How does an antibody hold a surface that is greasy in one patch, basic in the next and acidic a few residues further on? That was the problem posed by a DUF2796 domain-containing protein from Alphaproteobacteria, the target here. Its site combined helices, strand edges and loops, so one kind of side chain could not serve everywhere. Everything that follows, structures and outcomes alike, was calculated by computer; nothing was measured in a laboratory.

The target sequence, which may be one domain of the protein: MKYLVFFLVLINISGYCDNHDNHHHEDHDHHHEDETKKKSLKAHQHGIGILNIAQQNNTIIFEFELPGYDVVGFEYKARKKEDVKKVKQAINTLSEYNNMFVINDEAKCKEKSNNSDIIIEGNHTEFRSKYILTCSNISNITKIKINYFETFSNSKKLNVNIVSKKIAKTYKLFSDNNIIKVKNYF

The starting antibody, heavy and light variable domains: VH: EVQLLESGGGVVQPGGSLRLSCAASGFDDDTPFSNWVRQAPGRGLEWVSAISGGGGNTYYADSVKGRFTISRDNSKNTLYLQMNSLRAEDTAVYYCAKQALEYIDGELRLGIYYWGQGTLVTVSS VL: DIVMTQSPLSLPVTPGEPASISCRSSQSLSFSFGRPRLDWYLQKPGQSPQLLIYLASNRFSGVPDRFSGSGSGTDFTLKISRVEAEDVGVYYCMQTNEHPYTFGQGTRLEIK

Backbone model:
Amino acid sequence: MKYLVFFLVLINISGYCDNHDNHHHEDHDHHHEDETKKKSLKAHQHGIGILNIAQQNNTIIFEFELPGYDVVGFEYKARKKEDVKKVKQAINTLSEYNNMFVINDEAKCKEKSNNSDIIIEGNHTEFRSKYILTCSNISNITKIKINYFETFSNSKKLNVNIVSKKIAKTYKLFSDNNIIKVKNYF
Amino acid sequence: EVQLLESGGGVVQPGGSLRLSCAASGFDDDTPFSNWVRQAPGRGLEWVSAISGGGGNTYYADSVKGRFTISRDNSKNTLYLQMNSLRAEDTAVYYCAKQALEYIDGELRLGIYYWGQGTLVTVSS
Amino acid sequence: DIVMTQSPLSLPVTPGEPASISCRSSQSLSFSFGRPRLDWYLQKPGQSPQLLIYLASNRFSGVPDRFSGSGSGTDFTLKISRVEAEDVGVYYCMQTNEHPYTFGQGTRLEIK
Repeated sequence: MKYLVFFLVLINISGYCDNHDNHHHEDHDHHHEDETKKKSLKAHQHGIGILNIAQQNNTIIFEFELPGYDVVGFEYKARKKEDVKKVKQAINTLSEYNNMFVINDEAKCKEKSNNSDIIIEGNHTEFRSKYILTCSNISNITKIKINYFETFSNSKKLNVNIVSKKIAKTYKLFSDNNIIKVKNYF
Repeated sequence: EVQLLESGGGVVQPGGSLRLSCAASGFDDDTPFSNWVRQAPGRGLEWVSAISGGGGNTYYADSVKGRFTISRDNSKNTLYLQMNSLRAEDTAVYYCAKQALEYIDGELRLGIYYWGQGTLVTVSS
Repeated sequence: DIVMTQSPLSLPVTPGEPASISCRSSQSLSFSFGRPRLDWYLQKPGQSPQLLIYLASNRFSGVPDRFSGSGSGTDFTLKISRVEAEDVGVYYCMQTNEHPYTFGQGTRLEIK
């Protein structure tokens, strides 16, 4: 089995969805309960980000999906010069993975790939970033410190999904509880 | 107006070294990633290296890893590529290319929009 | 590394007729949210590459609407609805889904 993260975010939607404007949405179908989609296109609440962590062999992938408000203090499209500058600064901040997380040194991880983007979904703006690290001792990952809350002061909560060959697990993190203990996960 | 200008190309023997520079002007803010891309004569484009906006993270194609070093000096708005242990297959025009965040059709989009004119490196005996 | 494969590599076209260029990647280019990180560039003779299409389907500013891009997953297409003489050059697809970024081999478009 390849990576779930590549395709799957569904694990962390275990049931929390803010918008209901629904009207409906059904998807493709049917899966069934659809509270479908409206802005359920993954409308994200202010103060709640998503982090997906997945293993593929000796690589570990971190994908952040962050509400625009949590990153820059607003969700609308940036049009004023000041707001555009905040978005540019946020993208630069996301381009340094140490602003977002640190893995314990024993795993000997080095970043292979980094990219970030600003994405508009419906009437909301999101920031997305993806970090791919290669670890020569990946089984020695025992803890991951999340720096996101210190980096972006509007952030309050992060829903974390971790998938490896051994486990699939979820966490809720906050600024005062920002370390994930992951001994034997990878 | 945004402009990128490469310099430092020339003729060098195999095993030699060159340092390329890319001077940037017209940017209001730092850009997130800056890249070197090369094109051997009569051949296609090959991405060579990238560096993050703060300079803390660098990325290299396998063909140059260990021989080339990308760096930047933000006080001079200049990107560098130090090329050591040059080989005949490094002969190419070298472009710098910068990622930027721009409005396009009313949407703010991140992409690699700015390219220099290139500087030629020839590695020949 | 993600391998990008273009076809055809040479594309002679009569002015006014359509052209289509294919690009296939060895891995899906969807960033987590399904937006393909696939760009198309045109390099006219003697010039630097210029961006035409980004994120598979979005035209860059100033690009004529006769250019369009489509595709998802691993298969992408650039179409020119009516080729003009100024469209001559080499077209490249490029992925930015992960480092190292990689280009297709290029498609040389020429007027018959």

Antibody residues are numbered sequentially along each chain. On the target, the helical part of the site offered Val87 and Ile91 as greasy ground, with Lys85 and Lys88 close by. Glu96 sat in a loop at the end of this region. The strands supplied Glu111, Lys112, Asn115, Asp117 and Arg128. In the starting model, the second heavy-chain loop gathered around target Glu96, while the third heavy-chain loop laid leucines over the helix. The light chain faced the strands, where its Arg37 formed a salt bridge with target Asp117. This design was the first template.

The first variant carried two light-chain swaps, Arg35 to Met in the first loop and Tyr101 to Leu in the third. It was predicted to be tolerated, scoring about level with the template, which stayed in place. Arg35 had packed on target Ile119, and Met35 made no steady contact; residue 101 touched nothing steadily before or after. The pose shifted, and new contacts elsewhere, including a backbone hydrogen bond from light Asn97 to target Ser113, may have offset the loss.

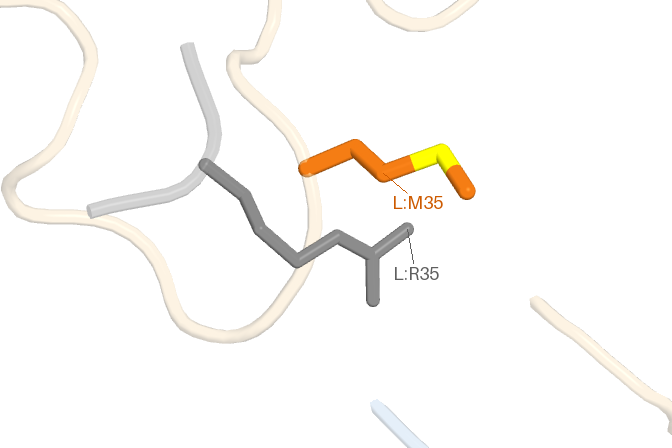
Light Arg35 to Met, with the old side chain gray and the new one orange, the old binder laid onto the new pose; target residues would be blue, but none is close enough to be drawn. Dashes in these pictures mark polar contacts in a single prediction; only those that persist from model to model count as bonds in the text.

The next variant changed light Phe31, also in the first light-chain loop, to Leu. The swap was predicted to be advantageous, and the variant became the template. Phe31 had spread over target Asn115, Arg128, Ser129 and Lys130, whereas Leu31 kept only Asn115. In the shifted pose, light Phe33 gained packing on target Asp117, and the backbones of heavy Gly55 and light Asn97 gained hydrogen bonds to Glu96 and Ser113. One inference is that the smaller side chain let its neighbours settle better, since its own contacts shrank.

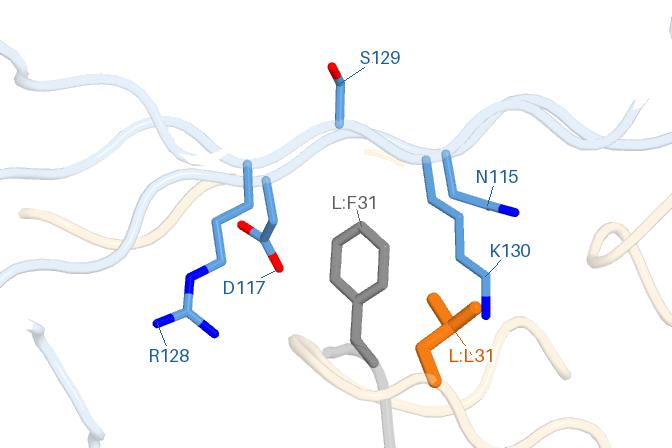
Light Phe31 to Leu, with target Asn115, Asp117, Arg128, Ser129 and Lys130.

Heavy Gly56, in the second heavy-chain loop, was then swapped to Arg. The modelled interaction got stronger, and Arg56 was carried forward in the new template. Gly56 had only grazed target Glu96. Arg56 packed on Glu96 and Asn98, formed a salt bridge with Glu96 and a hydrogen bond to Asn99, and its backbone bonded to Glu96 as well. Heavy Asn57 also gained a hydrogen bond to target Asn98. A long, positive side chain beside an acidic residue plausibly accounts for the gain.

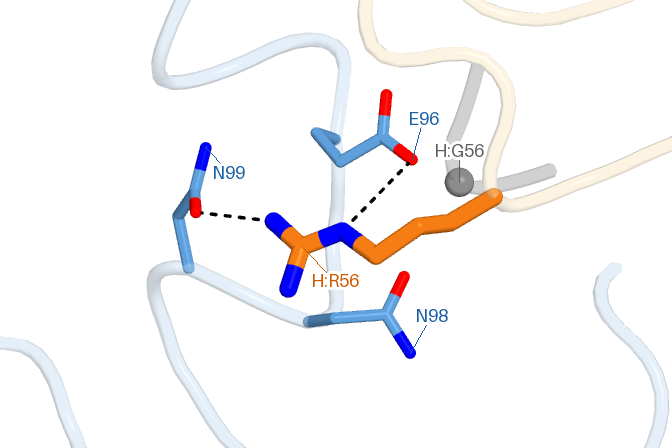
Heavy Gly56 to Arg, with target Glu96, Asn98 and Asn99.

Two swaps came together in the following variant: heavy Asn57 to Ser, and light His99 to Gln in the third light-chain loop. The pair was inferior by the score, and the template was kept. Asn57 had hydrogen-bonded to target Glu96 and Asn98 and packed on Tyr97; Ser57 held only the bond to Glu96. Gln99 exchanged a backbone pairing with target Lys112 for several contacts with Ser113 and Asn114. The shorter reach of Ser57 is a likely contributor, but this variant alone could not separate the two swaps.

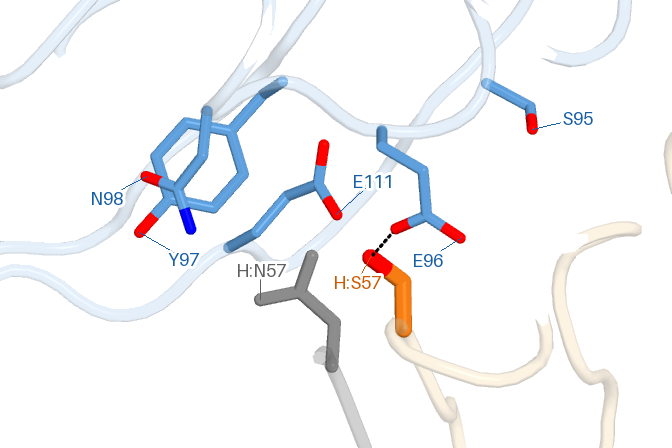
Heavy Asn57 to Ser, with target Ser95, Glu96, Tyr97, Asn98 and Glu111.

Heavy Ser52, in the same heavy-chain loop, was next changed to Thr. The modelled interface neither improved nor deteriorated appreciably, and the template did not change. Both residues hydrogen-bonded to target Glu96, and Thr52 added packing against it, while heavy Arg56 lost its packing on Asn98. Thr is Ser with one extra methyl group, so a small effect is unsurprising.

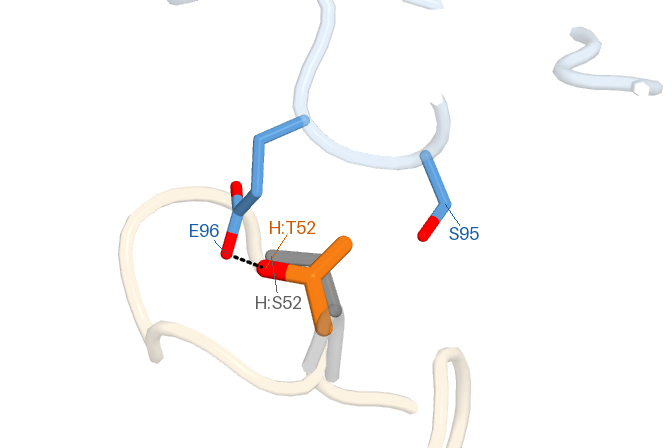
Heavy Ser52 to Thr, with target Ser95 and Glu96.

Position 57 of the heavy chain came up again, this time as Asn to Asp alone. The swap was predicted to be damaging, so Asn57 remained in the template. Asp57 lost the hydrogen bonds to target Glu96 and Asn98 and the packing on Tyr97, and it lay close to Glu111, which carries the same negative charge. Repulsion between like charges, in a neighbourhood that also holds Glu96, is the probable reason.

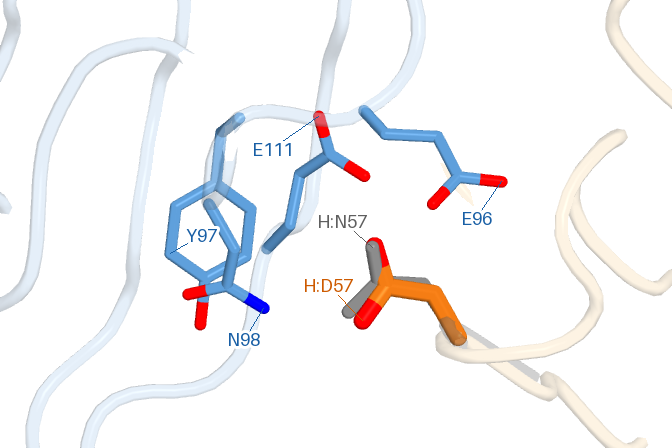
Heavy Asn57 to Asp, with target Glu96, Tyr97, Asn98 and Glu111.

Another paired variant combined heavy Gly54 to Ala with light His99 to Gln. It was tolerated, level with the template, which carried on unaltered. Ala54 kept the backbone hydrogen bond to target Glu96 and added light packing there, and Gln99 preserved the backbone pairing with Lys112. Because that pairing does not depend on the side chain, the exchange of His for Gln may matter little here.

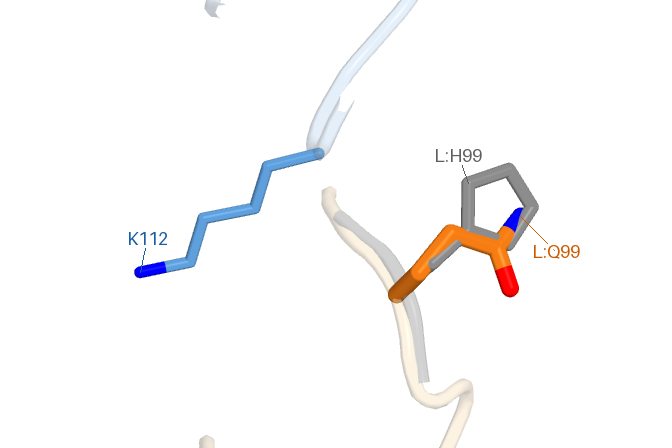
Light His99 to Gln, with target Lys112.

Heavy Gly54 to Ala was also modelled by itself. Again the score was about even, and the template stood. The backbone bond to target Glu96 persisted and the new methyl group packed on the same residue, although the pose shifted. So small an addition would be expected to change little.

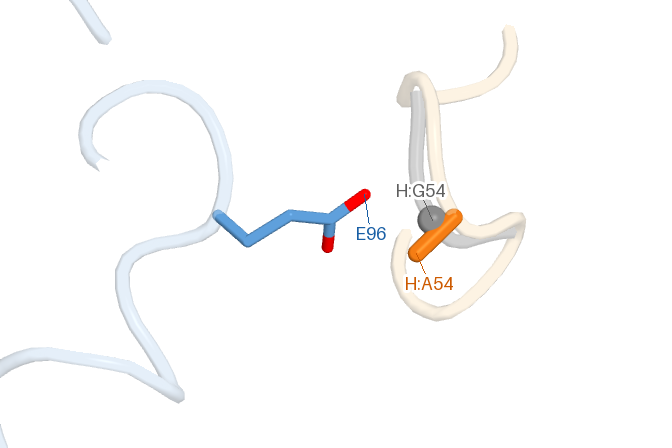
Heavy Gly54 to Ala, with target Glu96.

Then came two swaps to tyrosine in the heavy chain, Arg56 to Tyr and, in the third loop, Leu108 to Tyr. Together they were predicted to be severely damaging, far inferior to the template, which was retained. Tyr56 still packed on target Glu96 and Asn98 but lost the salt bridge and both hydrogen bonds. Tyr108 gave up packing on Ile91 for Val87, keeping Ile118. The pose moved, and several light-chain contacts vanished, among them the backbone bond from Asn97 to target Asn115. Loss of the positive charge at 56 and extra bulk at 108 could each have contributed; the pair does not say how much.

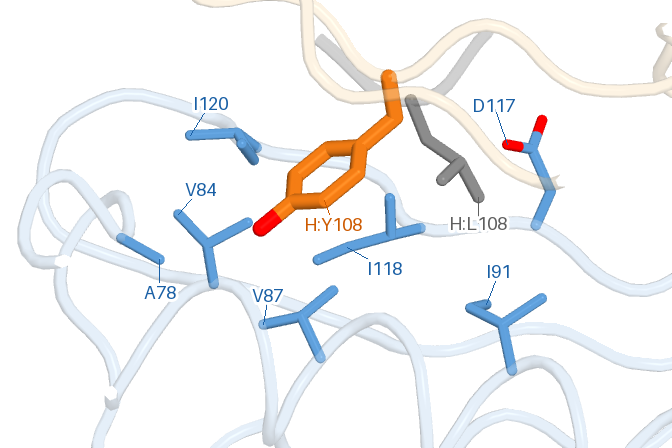
Heavy Leu108 to Tyr, with target Ala78, Val84, Val87, Ile91, Asp117, Ile118 and Ile120.

A gentler change at the same place, heavy Leu108 to Met, left the modelled interaction about as strong as before, and the template kept its Leu. Met108 packed on target Val87, Lys88 and Ile91, where Leu108 had covered Ile91 and Ile118. One flexible greasy side chain had replaced another of similar size, which fits the even result.

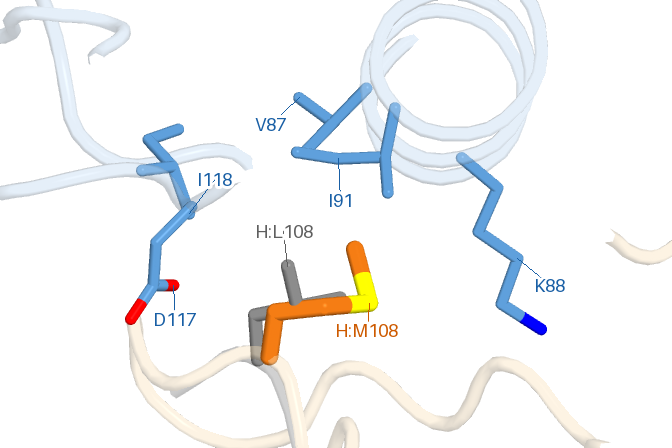
Heavy Leu108 to Met, with target Val87, Lys88, Ile91, Asp117 and Ile118.

Heavy Ser52 to Thr returned in the next variant, now joined by light Gly34 to Leu in the first light-chain loop. The modelled interface improved, and both swaps entered the template. Gly34 had only brushed target Asp117, while Leu34 packed on Asn115 and Arg128. Light Phe33 gained packing on Glu63 and a backbone hydrogen bond to Arg128, though some contacts with Asn115 and Asp117 were lost elsewhere. Since Thr52 alone had scored evenly on the same template, the added greasy surface of Leu34 is the likelier source of the gain, unless the two swaps worked only in concert.

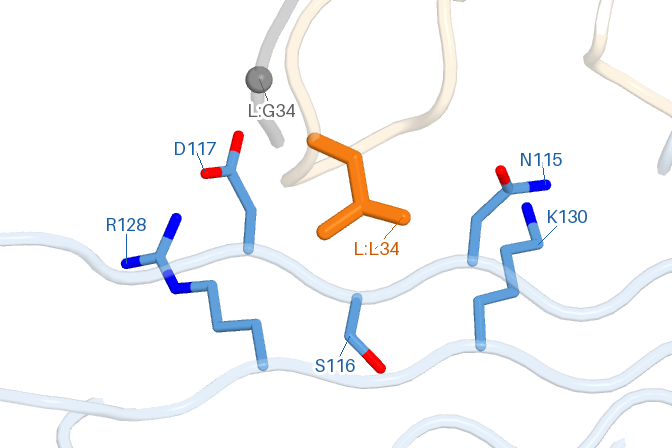
Light Gly34 to Leu, with target Asn115, Ser116, Asp117, Arg128 and Lys130.

The third heavy-chain loop then received two swaps, Leu101 to Asp and Asp105 to Tyr. The result was about level, and the template was unchanged. Leu101 had packed on target Lys88 and Ile91; Asp101 made only a backbone hydrogen bond to Lys88. Asp105 had formed salt bridges with Lys77 and Arg79, and Tyr105 packed on both and hydrogen-bonded to Arg79. Tyr105 may have made up for lost charge with its broad surface, though the individual effects remain hidden.

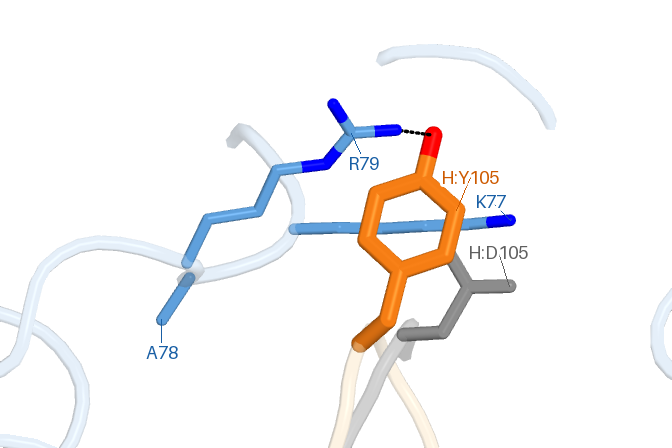
Heavy Asp105 to Tyr, the old binder laid onto the new pose, with target Lys77, Ala78 and Arg79.

Heavy Tyr103 to Leu and light Phe33 to Ile formed the next pair. They too were tolerated, with no clear change in score and none in the template. Tyr103 had packed on target Ala78, Val84, Val87 and Ile118, but Leu103 reached only Val87. Ile33 held on to Glu63, Arg128 and the backbone bond to Arg128, swapping Ser129 for Glu65. The contacts do not explain why the heavy-chain loss cost so little.

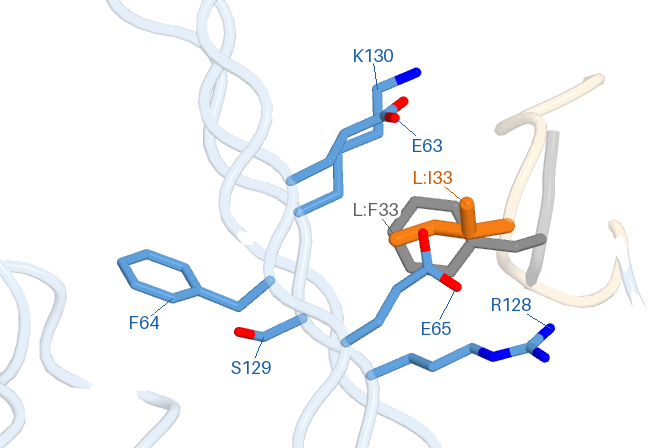
Light Phe33 to Ile, with target Glu63, Phe64, Glu65, Arg128, Ser129 and Lys130.

Light Arg37, the first-loop residue facing target Asp117, was swapped to Tyr. The variant was inferior by the score, and Arg37 stayed in the template. Arg37 had joined a salt bridge to Asp117 with hydrogen bonds to Asn115 and the backbone of Ser116. Tyr37 kept the packing on Asn115 and the bond to the Ser116 backbone, but not the salt bridge. An uncharged ring cannot replace a positive charge beside an aspartate, which probably explains the drop.

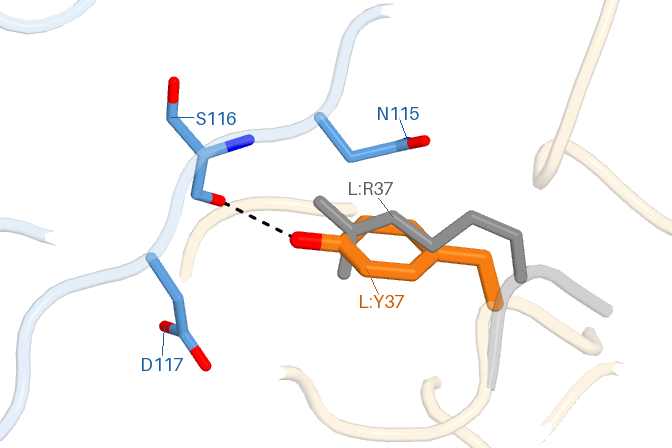
Light Arg37 to Tyr, with target Asn115, Ser116 and Asp117.

Heavy Asp30 to Gly, in the first heavy-chain loop, was paired with light Phe33 to Trp. The modelled interaction got weaker, leaving the template as it was. Gly30 lost the backbone hydrogen bond to target Asn92, and nearby heavy Pro32 and Phe33 lost packing on Asn92, Ser95 and Asn114. Light Trp33 kept its predecessor's contacts and added a hydrogen bond to Glu63. The losses clustered around the heavy-chain swap, perhaps because Gly is more flexible, but the pairing leaves that unproven.

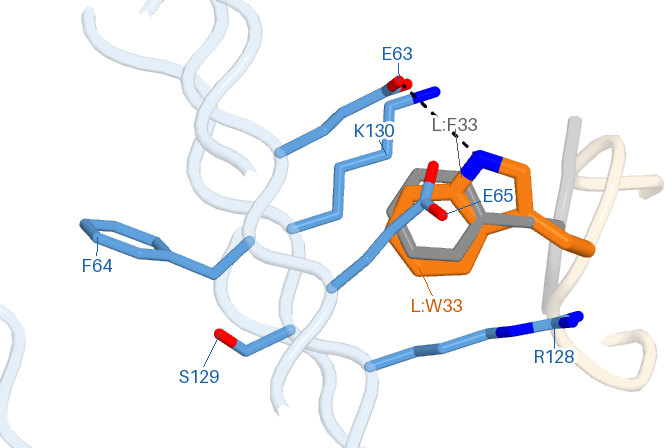
Light Phe33 to Trp, with target Glu63, Phe64, Glu65, Arg128, Ser129 and Lys130.

Next door, heavy Asp29 was changed to Thr. The score was about even, and the template was not replaced. Asp29 had hovered near target Lys85 and Lys88 without a firm contact, and Thr29 had none that was steady. Losing a charge that was barely engaged would be expected to cost little.

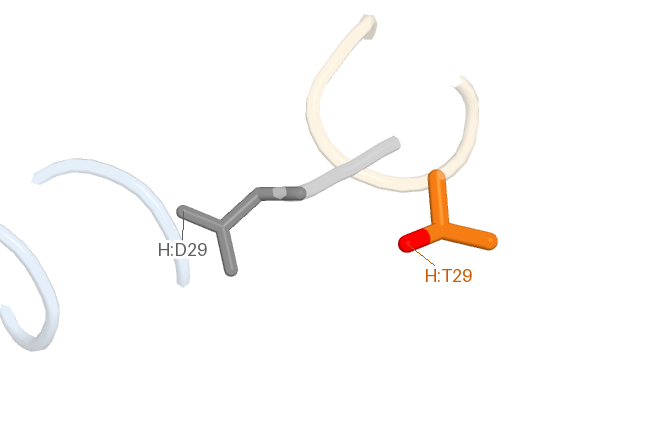
Heavy Asp29 to Thr, the old binder laid onto the new pose; no target residue is close enough to be drawn.

The last variant swapped heavy Asp105 to Glu. It was tolerated, on a par with the template, which therefore kept Asp105. Asp105 had bridged target Lys77 and Arg79; Glu105 kept only the salt bridge with Arg79. Preserving the negative charge probably preserved most of the interaction.

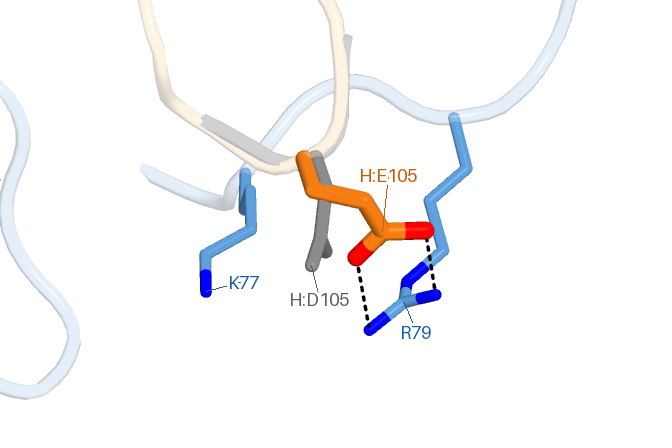
Heavy Asp105 to Glu, with target Lys77 and Arg79.

The overall best design was thus the template carrying heavy Thr52 and Arg56 with light Leu31 and Leu34. It was predicted to be far superior to the starting antibody, and its interface was modelled with confidence.

The final antibody, heavy and light variable domains: VH: EVQLLESGGGVVQPGGSLRLSCAASGFDDDTPFSNWVRQAPGRGLEWVSAITGGGRNTYYADSVKGRFTISRDNSKNTLYLQMNSLRAEDTAVYYCAKQALEYIDGELRLGIYYWGQGTLVTVSS VL: DIVMTQSPLSLPVTPGEPASISCRSSQSLSLSFLRPRLDWYLQKPGQSPQLLIYLASNRFSGVPDRFSGSGSGTDFTLKISRVEAEDVGVYYCMQTNEHPYTFGQGTRLEIK

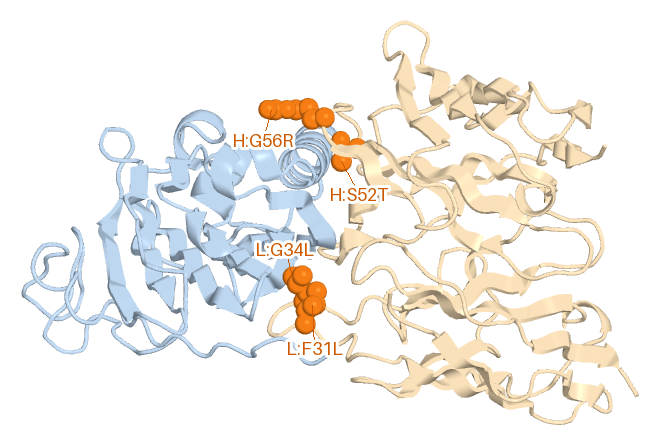
The whole final complex, target pale blue and binder pale orange, with the side chains that differ from the start shown as orange spheres.

What the predictions favored on this target was a binder that matched each patch in kind. Around target Glu96, the second heavy-chain loop did best with Arg at 56, whose charge the glutamate could answer, and with Asn at 57. Asp57 was damaging by itself, and Ser57 was part of an inferior pair, so a negative charge near Glu96 and Glu111 is best avoided. Positions 52 and 54 accepted a small side chain, either Ser or Thr and either Gly or Ala.

Over the greasy helix and neighbouring strand, heavy 108 suited Leu or Met, while Tyr108 appeared only in the pair that fared far worse. Heavy 105, facing Lys77 and Arg79, accepted Asp or Glu, and Tyr in a tolerated pair. Heavy 101 and 103 also tolerated change, though only in pairs. Heavy Asp30 is prudently kept, since Gly30 belonged to an inferior pair.

Against the strands, light Arg37 was the clearest requirement, its positive charge meeting target Asp117. Leu was preferred to Phe at light 31, and Leu34 probably helped by covering Asn115 and Arg128, though it was never modelled without Thr52. At light 33, Phe was a sound choice; Ile was tolerated in one pair and Trp sat in an inferior one. Light 99 seemed indifferent to His or Gln when its backbone pairing with Lys112 survived. Overall, the predictions favored opposite charges at the acidic and basic points, compact greasy side chains between them, and caution with added bulk or like charge.